# Editing a nanobody against a viral tail assembly chaperone

A phenylalanine juts from a helix of our target, a tail assembly chaperone from a viral metagenome. Around it, hydrophobic side chains and several serines make up the binding site.

Target sequence: MEGKNRPHPEKLGTEMVRPEVGVELGGKVRRLRMDLNAMCCFQEVTGKNLFDSEVASSISRGMTPADLRALLWACLVHEDKKLTIEQVGGWIGSDNMLEVAQGLSGAFANSMPPPEDTDPKG

Starting nanobody: QVQLQESGGGLVEAGGSLRLSCLGSGLPFSFYAMGWFRQAPGKEREFVASISSDGGSTNYADSVKGRFTISRDNAKNTVYLQMSSLKPEDTAVYYCAGIFFGLIVVWGQGTQVTVSS

Structure prediction before any mutation:
Amino acid sequence: MEGKNRPHPEKLGTEMVRPEVGVELGGKVRRLRMDLNAMCCFQEVTGKNLFDSEVASSISRGMTPADLRALLWACLVHEDKKLTIEQVGGWIGSDNMLEVAQGLSGAFANSMPPPEDTDPKG
Amino acid sequence: QVQLQESGGGLVEAGGSLRLSCLGSGLPFSFYAMGWFRQAPGKEREFVASISSDGGSTNYADSVKGRFTISRDNAKNTVYLQMSSLKPEDTAVYYCAGIFFGLIVVWGQGTQVTVSS
Repeated sequence: MEGKNRPHPEKLGTEMVRPEVGVELGGKVRRLRMDLNAMCCFQEVTGKNLFDSEVASSISRGMTPADLRALLWACLVHEDKKLTIEQVGGWIGSDNMLEVAQGLSGAFANSMPPPEDTDPKG
Repeated sequence: QVQLQESGGGLVEAGGSLRLSCLGSGLPFSFYAMGWFRQAPGKEREFVASISSDGGSTNYADSVKGRFTISRDNAKNTVYLQMSSLKPEDTAVYYCAGIFFGLIVVWGQGTQVTVSS
């Protein structure tokens, strides 16, 4: 006997279940998207190009708090353009820093195509 | 989606060598620092070595300096740990870790290294 599931969309029925889809921020689960627009938003605020190898190295060493909140904000703009960087920064604390980092890492990984362009298929 | 897979562990005589590999999938590898950690039976997981995302900076635990070398090949999405002059005290499960914003955000499943006398 199975409990009645909600009539929520084919999204749940057609996609592989992932352990982490979003991050709880500001009282609700928000989906992070690291697309070109997010990277542009981040660069406009911070002056930093995420395709730059020195910027990539600084991410691996730990970004400044200002850069961290700007990146998180940039990844949320696709869902809510009214969010401010200050509001987003207010949602980050010691109690959720790991979850935020994991969410940003996942969004970043999802933004990169697999390296199949160089595979000889044929 | 994001996954780290270690390989190269096994049984080796004291004084011997092993090379561990860690293959990343679903990771934009060049944006992550990578690390090796180990956990011996009954002990806490401890840092072994780390390497910056571009490979230009490395760091080692004192107990392995001069014997272990970490390296990476970003084109192959792989990080390596070359272990030499192995001692029984190096016996542990070795874990690969991906580091983002200075935090470990992903772990591998581990590979057993056993050093016999």

Numbering is sequential along each chain and follows no antibody scheme. Structures and outcomes are computed, not measured, with each effect resting on how a model scores the interface.

At the start, the binder's CDR1 lies against target Phe108 and its neighbours, CDR2 hydrogen-bonds to target Ser57, and CDR3 reaches from target Ile59 to the helix carrying Ala101 and Ser105. Each variant is made from, and compared with, the best design so far, called the parent sequence.

## 1. Gly102Leu

What happens when the binder's CDR3 glycine becomes leucine?

Result: Predicted affinity decreases. Gly102 only brushes target Ile59, Ser60, Arg61 and Gly62, and with leucine the binder cannot be placed confidently. There may be no room for a bulky side chain beside this stretch.

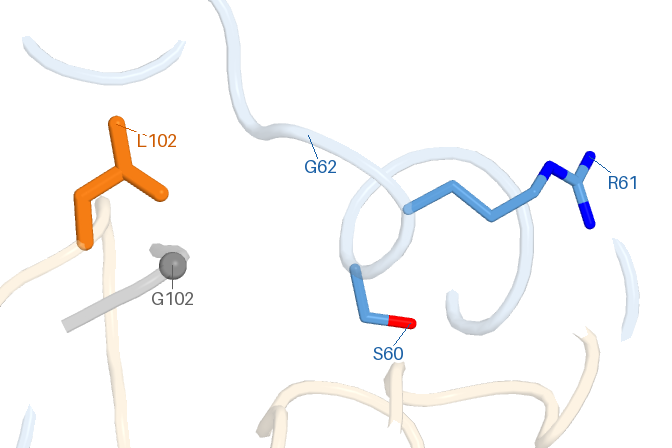
Gly102Leu, with the old residue in gray, the new one in orange, and target Ser60, Arg61 and Gly62 in blue. Each close-up shows one of several predicted models, with close polar atoms joined by dashes; a bond that most other predictions lack is treated as absent in the text.

## 2. Ser30Arg

How does a long, charged arginine compare with serine in CDR1?

Result: Predicted affinity is essentially unchanged, and the parent sequence stays. Serine grazes target Ala56, while arginine grazes Phe51 as well. Binder Ser53 gains a hydrogen bond to target Ser60, without evident benefit.

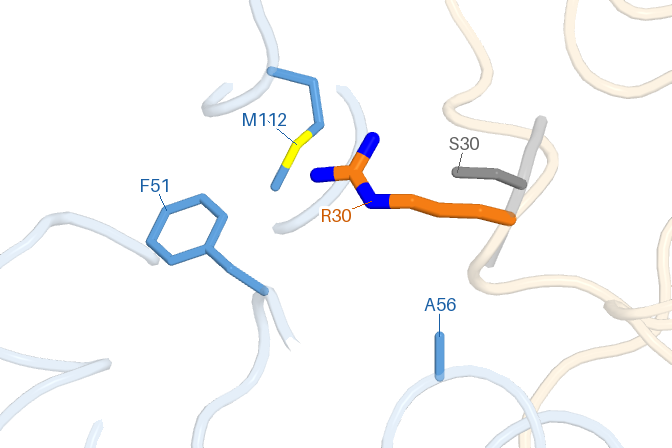
Ser30Arg beside target Phe51, Ala56 and Met112.

## 3. Tyr32Phe

What follows from removing the hydroxyl of this CDR1 tyrosine?

Result: The variant is inferior by the score. Tyr32 rests against target Ser105 and hydrogen-bonds to both its side chain and its backbone. Phenylalanine yields no reliable complex, suggesting that the ring alone is insufficient.

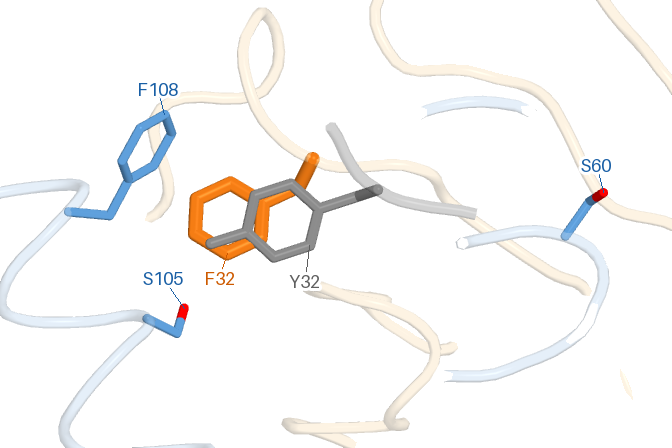
Tyr32Phe with target Ser60, Ser105 and Phe108.

## 4. Ser53Glu

Does glutamate suit position 53 in CDR2?

Result: Predicted affinity falls. The binder's serine hydrogen-bonds to target Ser57, whereas the glutamate variant has no dependable placement. Added length or negative charge could be responsible.

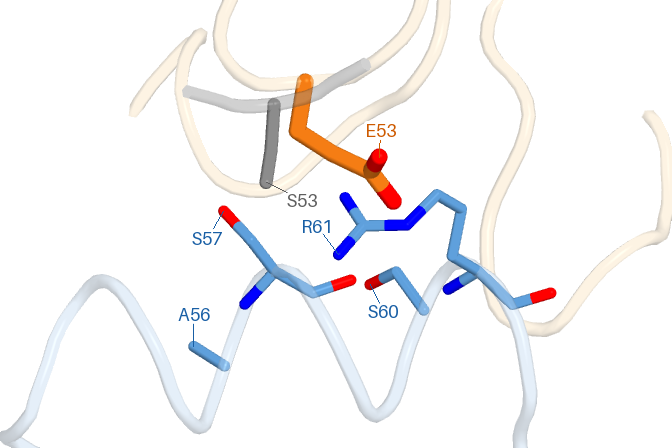
Binder Ser53Glu near target Ala56, Ser57, Ser60 and Arg61.

## 5. Tyr32Arg

Can arginine, another hydrogen-bond donor, stand in for binder Tyr32?

Result: By the score, arginine is inferior. No convincing arrangement replaces the tyrosine's bonds and packing at target Ser105. Taken with Tyr32Phe, this suggests that ring and hydroxyl work together.

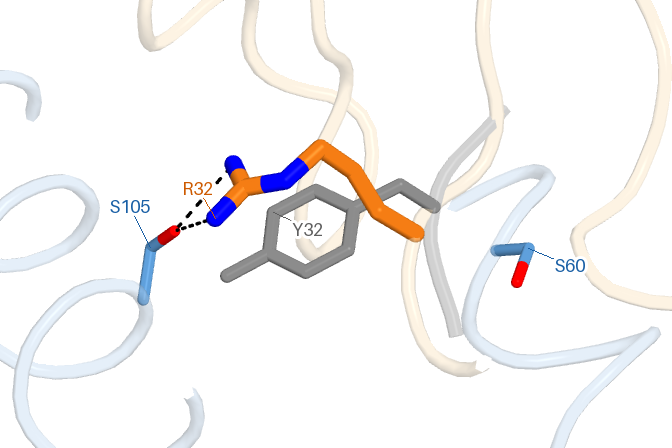
Tyr32Arg alongside target Ser60 and Ser105.

## 6. Phe31Leu

What if CDR1 trades this aromatic ring for leucine?

Result: The edit lowers predicted affinity. Phe31 nestles against target Leu50, Ala56 and Phe108, and the leucine variant's position is uncertain. A smaller hydrophobic group may be unable to span that patch.

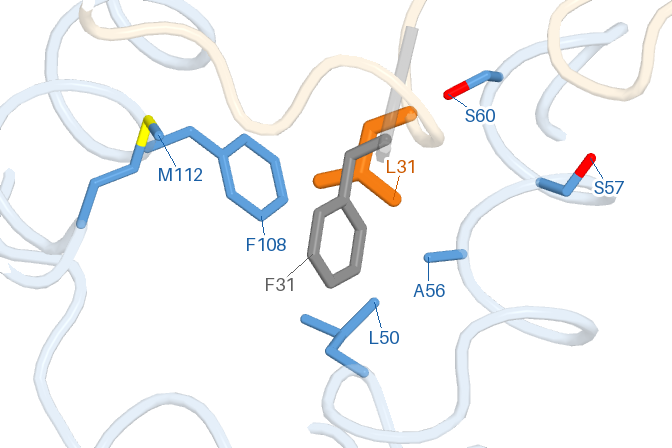
Phe31Leu among target Leu50, Ala56, Phe108 and Met112.

## 7. Val105Pro

How does proline fare toward the end of CDR3?

Result: It is inferior to valine by the score. Binder Val105 sits on target Ala101, Gln102 and Ser105, but proline leaves the docking unresolved. Its ring restricts the backbone and removes an amide hydrogen, which may distort the loop.

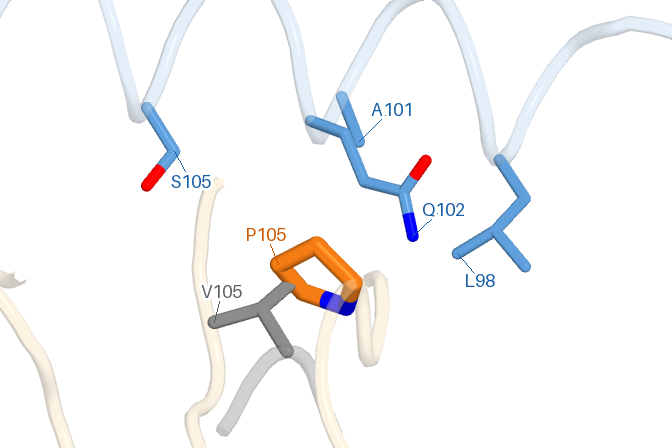
Binder Val105Pro facing target Leu98, Ala101, Gln102 and Ser105.

## 8. Val105Tyr

And what does tyrosine do at the same position?

Result: Predicted affinity decreases. Valine's packing against the target helix gives way to an uncertain complex, perhaps because the aromatic ring needs more room than is available.

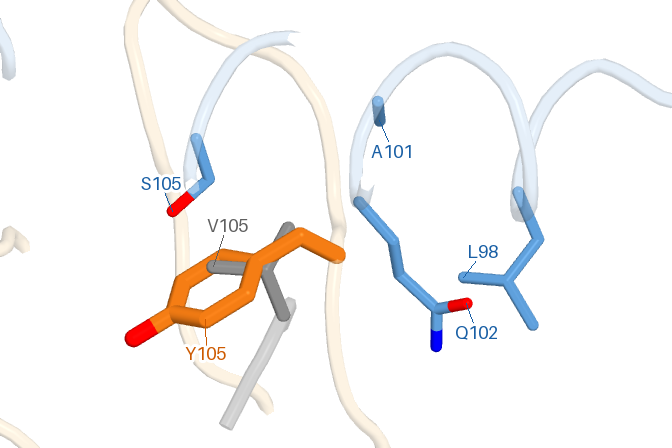
Binder Val105Tyr with target Leu98, Ala101, Gln102 and Ser105.

## 9. Phe101Leu

What if CDR3 trades this aromatic ring for leucine?

Result: Predicted affinity increases greatly, and this variant becomes the parent sequence. Phe101 contacts target Met63, Leu68, Leu71, Ala101 and Leu104, with a backbone hydrogen bond to Ile59. Leucine gives up Leu71 and Leu104 but keeps the rest, and the backbones of binder Leu101 and Gly102 both gain bonds to the backbone of target Ser60. The smaller side chain plausibly lets the two main chains pair more closely.

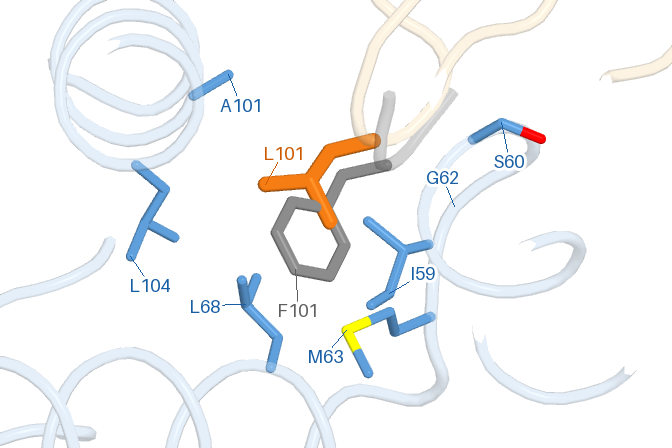
Phe101Leu amid target Ile59, Ser60, Met63, Leu68, Ala101 and Leu104.

## 10. Phe100Asn

Does polar asparagine suit the neighbouring CDR3 position?

Result: The variant is far inferior by the score. Phe100 lies against target Ile59, Leu104, Ser105 and Phe108, and asparagine gives no trustworthy complex. A small amide is probably a poor match for this largely nonpolar surface.

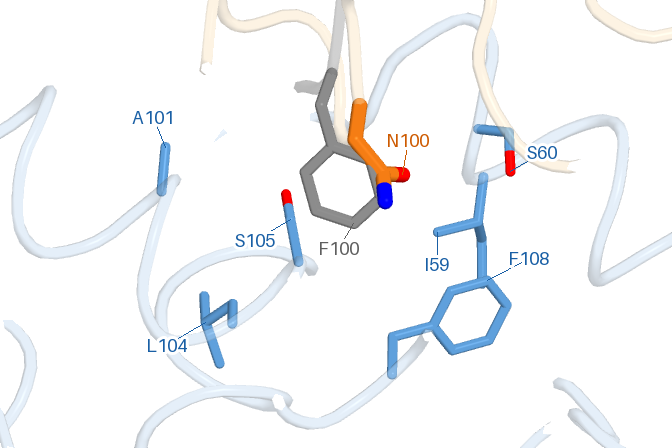
Phe100Asn with target Ile59, Leu104, Ser105 and Phe108.

## 11. Ser53Pro

What is the effect of stiffening CDR2 with proline?

Result: Predicted affinity drops sharply. In this parent sequence, binder Ser53 only skims target Ala56, Ser57 and Ser60, yet proline leaves the binder without a clear placement. Altered loop shape is one possible cause.

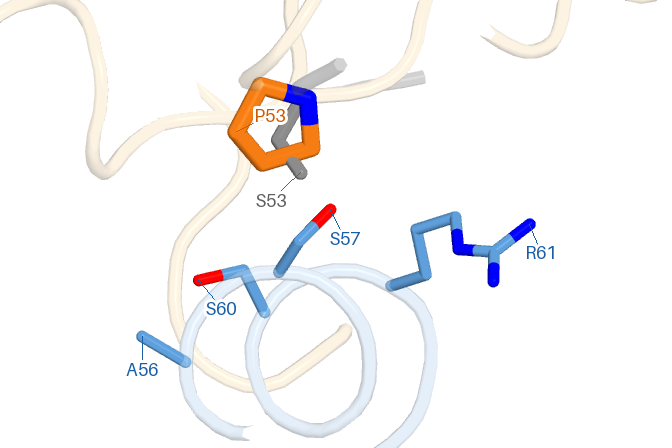
Binder Ser53Pro beside target Ala56, Ser57, Ser60 and Arg61.

## 12. Ser53Asn, Ile99Gln and Gly102Tyr

How do one CDR2 edit and two CDR3 edits act together?

Result: The combination is far inferior by the score. Beforehand, binder Ser53 and Ile99 touch the target lightly, and Gly102 bonds backbone to backbone with target Ser60. Afterwards, no reliable complex emerges. Crowding at position 102 would fit Gly102Leu, but no edit is isolated here.

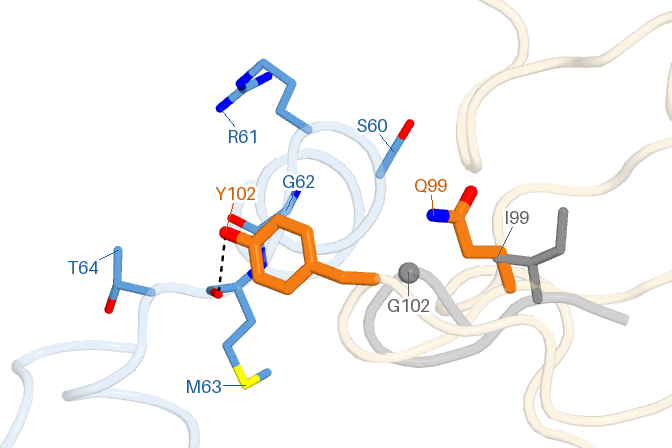
Gly102Tyr and Ile99Gln near target Ser60, Arg61, Gly62 and Met63.

## 13. Ser53Thr

What does one extra methyl group do in CDR2?

Result: It brings a large decrease in predicted affinity. Threonine makes the same glancing contacts as serine with target Ala56, Ser57 and Ser60, so the contacts do not explain the loss.

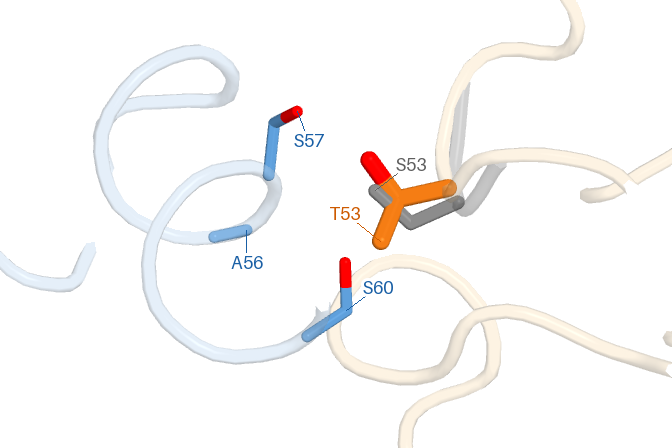
Binder Ser53Thr with target Ala56, Ser57 and Ser60.

## 14. Ser30Arg

How does this CDR1 arginine behave in the current parent sequence?

Result: The variant is superior by the score, and Arg30 is carried forward with Leu101. Where serine grazes target Ala56, arginine hydrogen-bonds to the backbone of target Leu50, probably helped by its reach. Binder Ser53 also gains a bond to target Ser60. The same edit is neutral in variant 2, so its value appears to depend on Leu101.

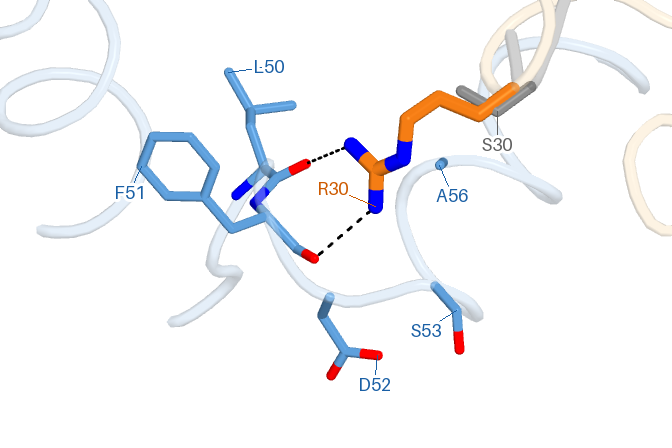
Ser30Arg near target Leu50, Phe51, Asp52 and Ala56.

## 15. Val105Arg

Does arginine suit position 105 in CDR3?

Result: Predicted affinity decreases steeply. Valine's fit against target Ala101, Gln102 and Ser105 is replaced by an unsettled complex. With proline and tyrosine, this points to a need for compact packing and an undistorted backbone.

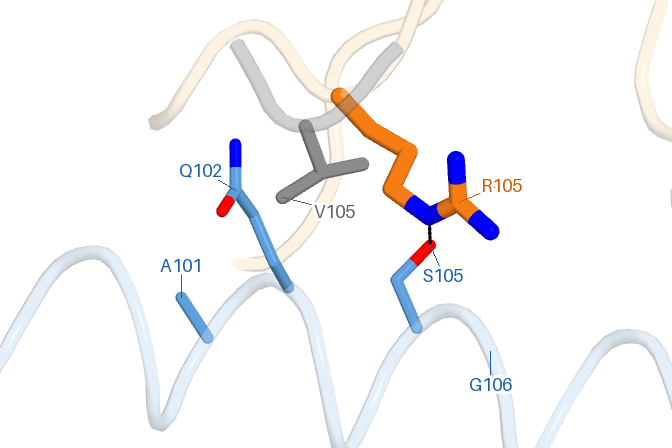
Binder Val105Arg facing target Ala101, Gln102, Ser105 and Gly106.

## 16. Ala33Ile, Ser53Asn and Phe100Met

What comes of editing all three CDRs at once?

Result: Predicted affinity increases, and all three edits join the parent sequence. Ile33 presses against target Ser60 and Arg61, where alanine hardly reaches Ser60. Asn53 rests on target Ser57, giving up serine's hydrogen bonds to Ser57 and Ser60. Met100, flexible and hydrophobic, keeps the phenylalanine's partners.

Elsewhere, binder Gly102 gains a backbone bond with target Arg61, and binder Pro28 loses its packing against target Ala109. Fuller packing and backbone pairing may explain the gain, but no single edit can take the credit.

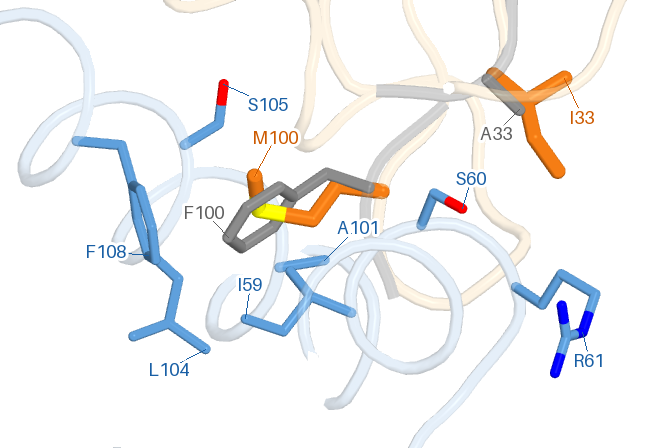
Phe100Met and Ala33Ile with target Ile59, Ser60, Arg61, Leu104, Ser105 and Phe108.

## 17. Gly102His

Can histidine take the place of the CDR3 glycine?

Result: By the score, this variant is far inferior. Gly102 pairs with the backbone of target Ser60 and Arg61, and histidine leaves no credible docking. As with leucine, a side chain probably obstructs the close approach.

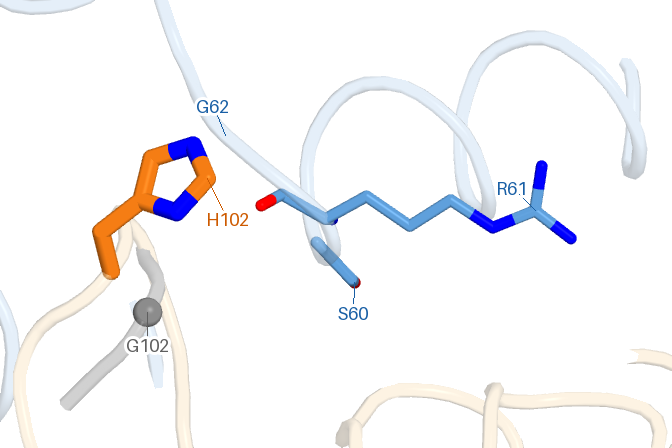
Gly102His beside target Ser60, Arg61 and Gly62.

## 18. Phe31Ser

How does a small, polar serine fare at this CDR1 position?

Result: Predicted affinity falls a long way. Phe31 now contacts target Ala56, Ile59 and Phe108, while the serine variant cannot be positioned reliably. Like Phe31Leu, this suggests that the patch needs a broad hydrophobic face.

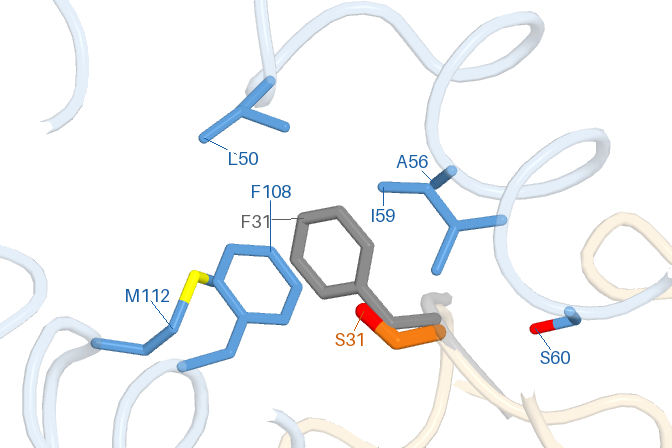
Phe31Ser among target Leu50, Ala56, Ile59 and Phe108.

## 19. Gly26Arg, Ile99Val and Val105Ile

What happens when a CDR1 arginine accompanies two conservative CDR3 edits?

Result: The variant is inferior by the score, so the parent sequence stands. Binder positions 26 and 99 still only graze target Ala109 and Ser60, respectively. Ile105 keeps target Ala101 and Gln102 but loses Ser105. Hydrogen bonds also disappear from binder Arg30, Tyr32 and Gly102 to the backbones of target Phe51, Ser105 and Arg61, respectively. The binder may have shifted, though the edits' effects cannot be separated.

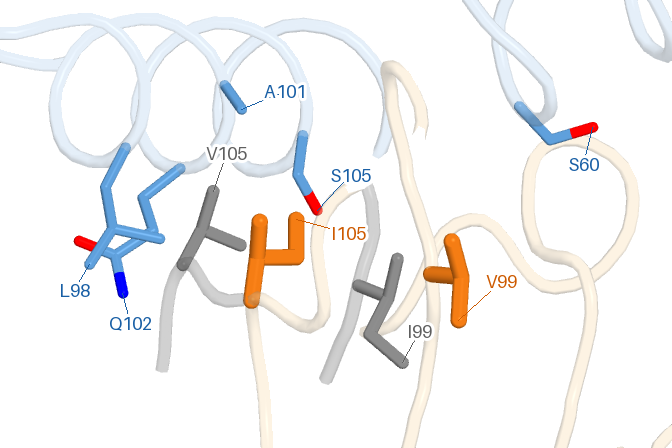
Binder Val105Ile and Ile99Val with target Ser60, Ala101, Gln102 and Ser105.

## What this target wants from a binder

The best design overall is variant 16, which carries Ser30Arg, Ala33Ile, Ser53Asn, Phe100Met and Phe101Leu. It is far superior to the start by the score, and its interface is predicted with confidence.

Final sequence: QVQLQESGGGLVEAGGSLRLSCLGSGLPFRFYIMGWFRQAPGKEREFVASISNDGGSTNYADSVKGRFTISRDNAKNTVYLQMSSLKPEDTAVYYCAGIMLGLIVVWGQGTQVTVSS

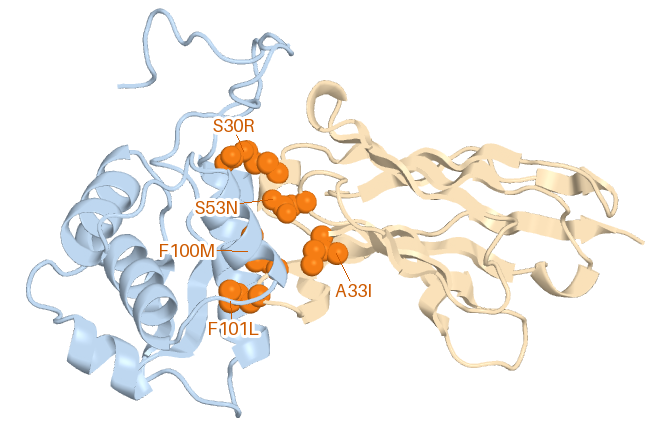
The whole final complex, with the target pale blue, the binder pale orange and the side chains that differ from the start as orange spheres.

The predictions favor a CDR3 that pairs its backbone with target Ile59, Ser60 and Arg61, using leucine at binder position 101 and glycine at 102. Around that pairing, they favor hydrophobic methionine or phenylalanine at 100 and compact valine at 105. Binder Leu103 covers target Met97 and Leu98, although no variant tests it.

In CDR1, the preferred residues are Phe31 against target Phe108, Tyr32 bonding to target Ser105 and, with Leu101 present, Arg30 reaching the backbone of target Leu50 and Phe51. Binder Ile33 and Asn53 are supported only as a set with Met100.

The predictions argue against bulk at binder position 102, asparagine at 100, smaller side chains at 31, and phenylalanine or arginine at 32. They also disfavor proline, tyrosine or arginine at 105, and glutamate, proline or threonine at 53. Positions 53 and 102 show that even a residue in light contact with the target can be costly to change.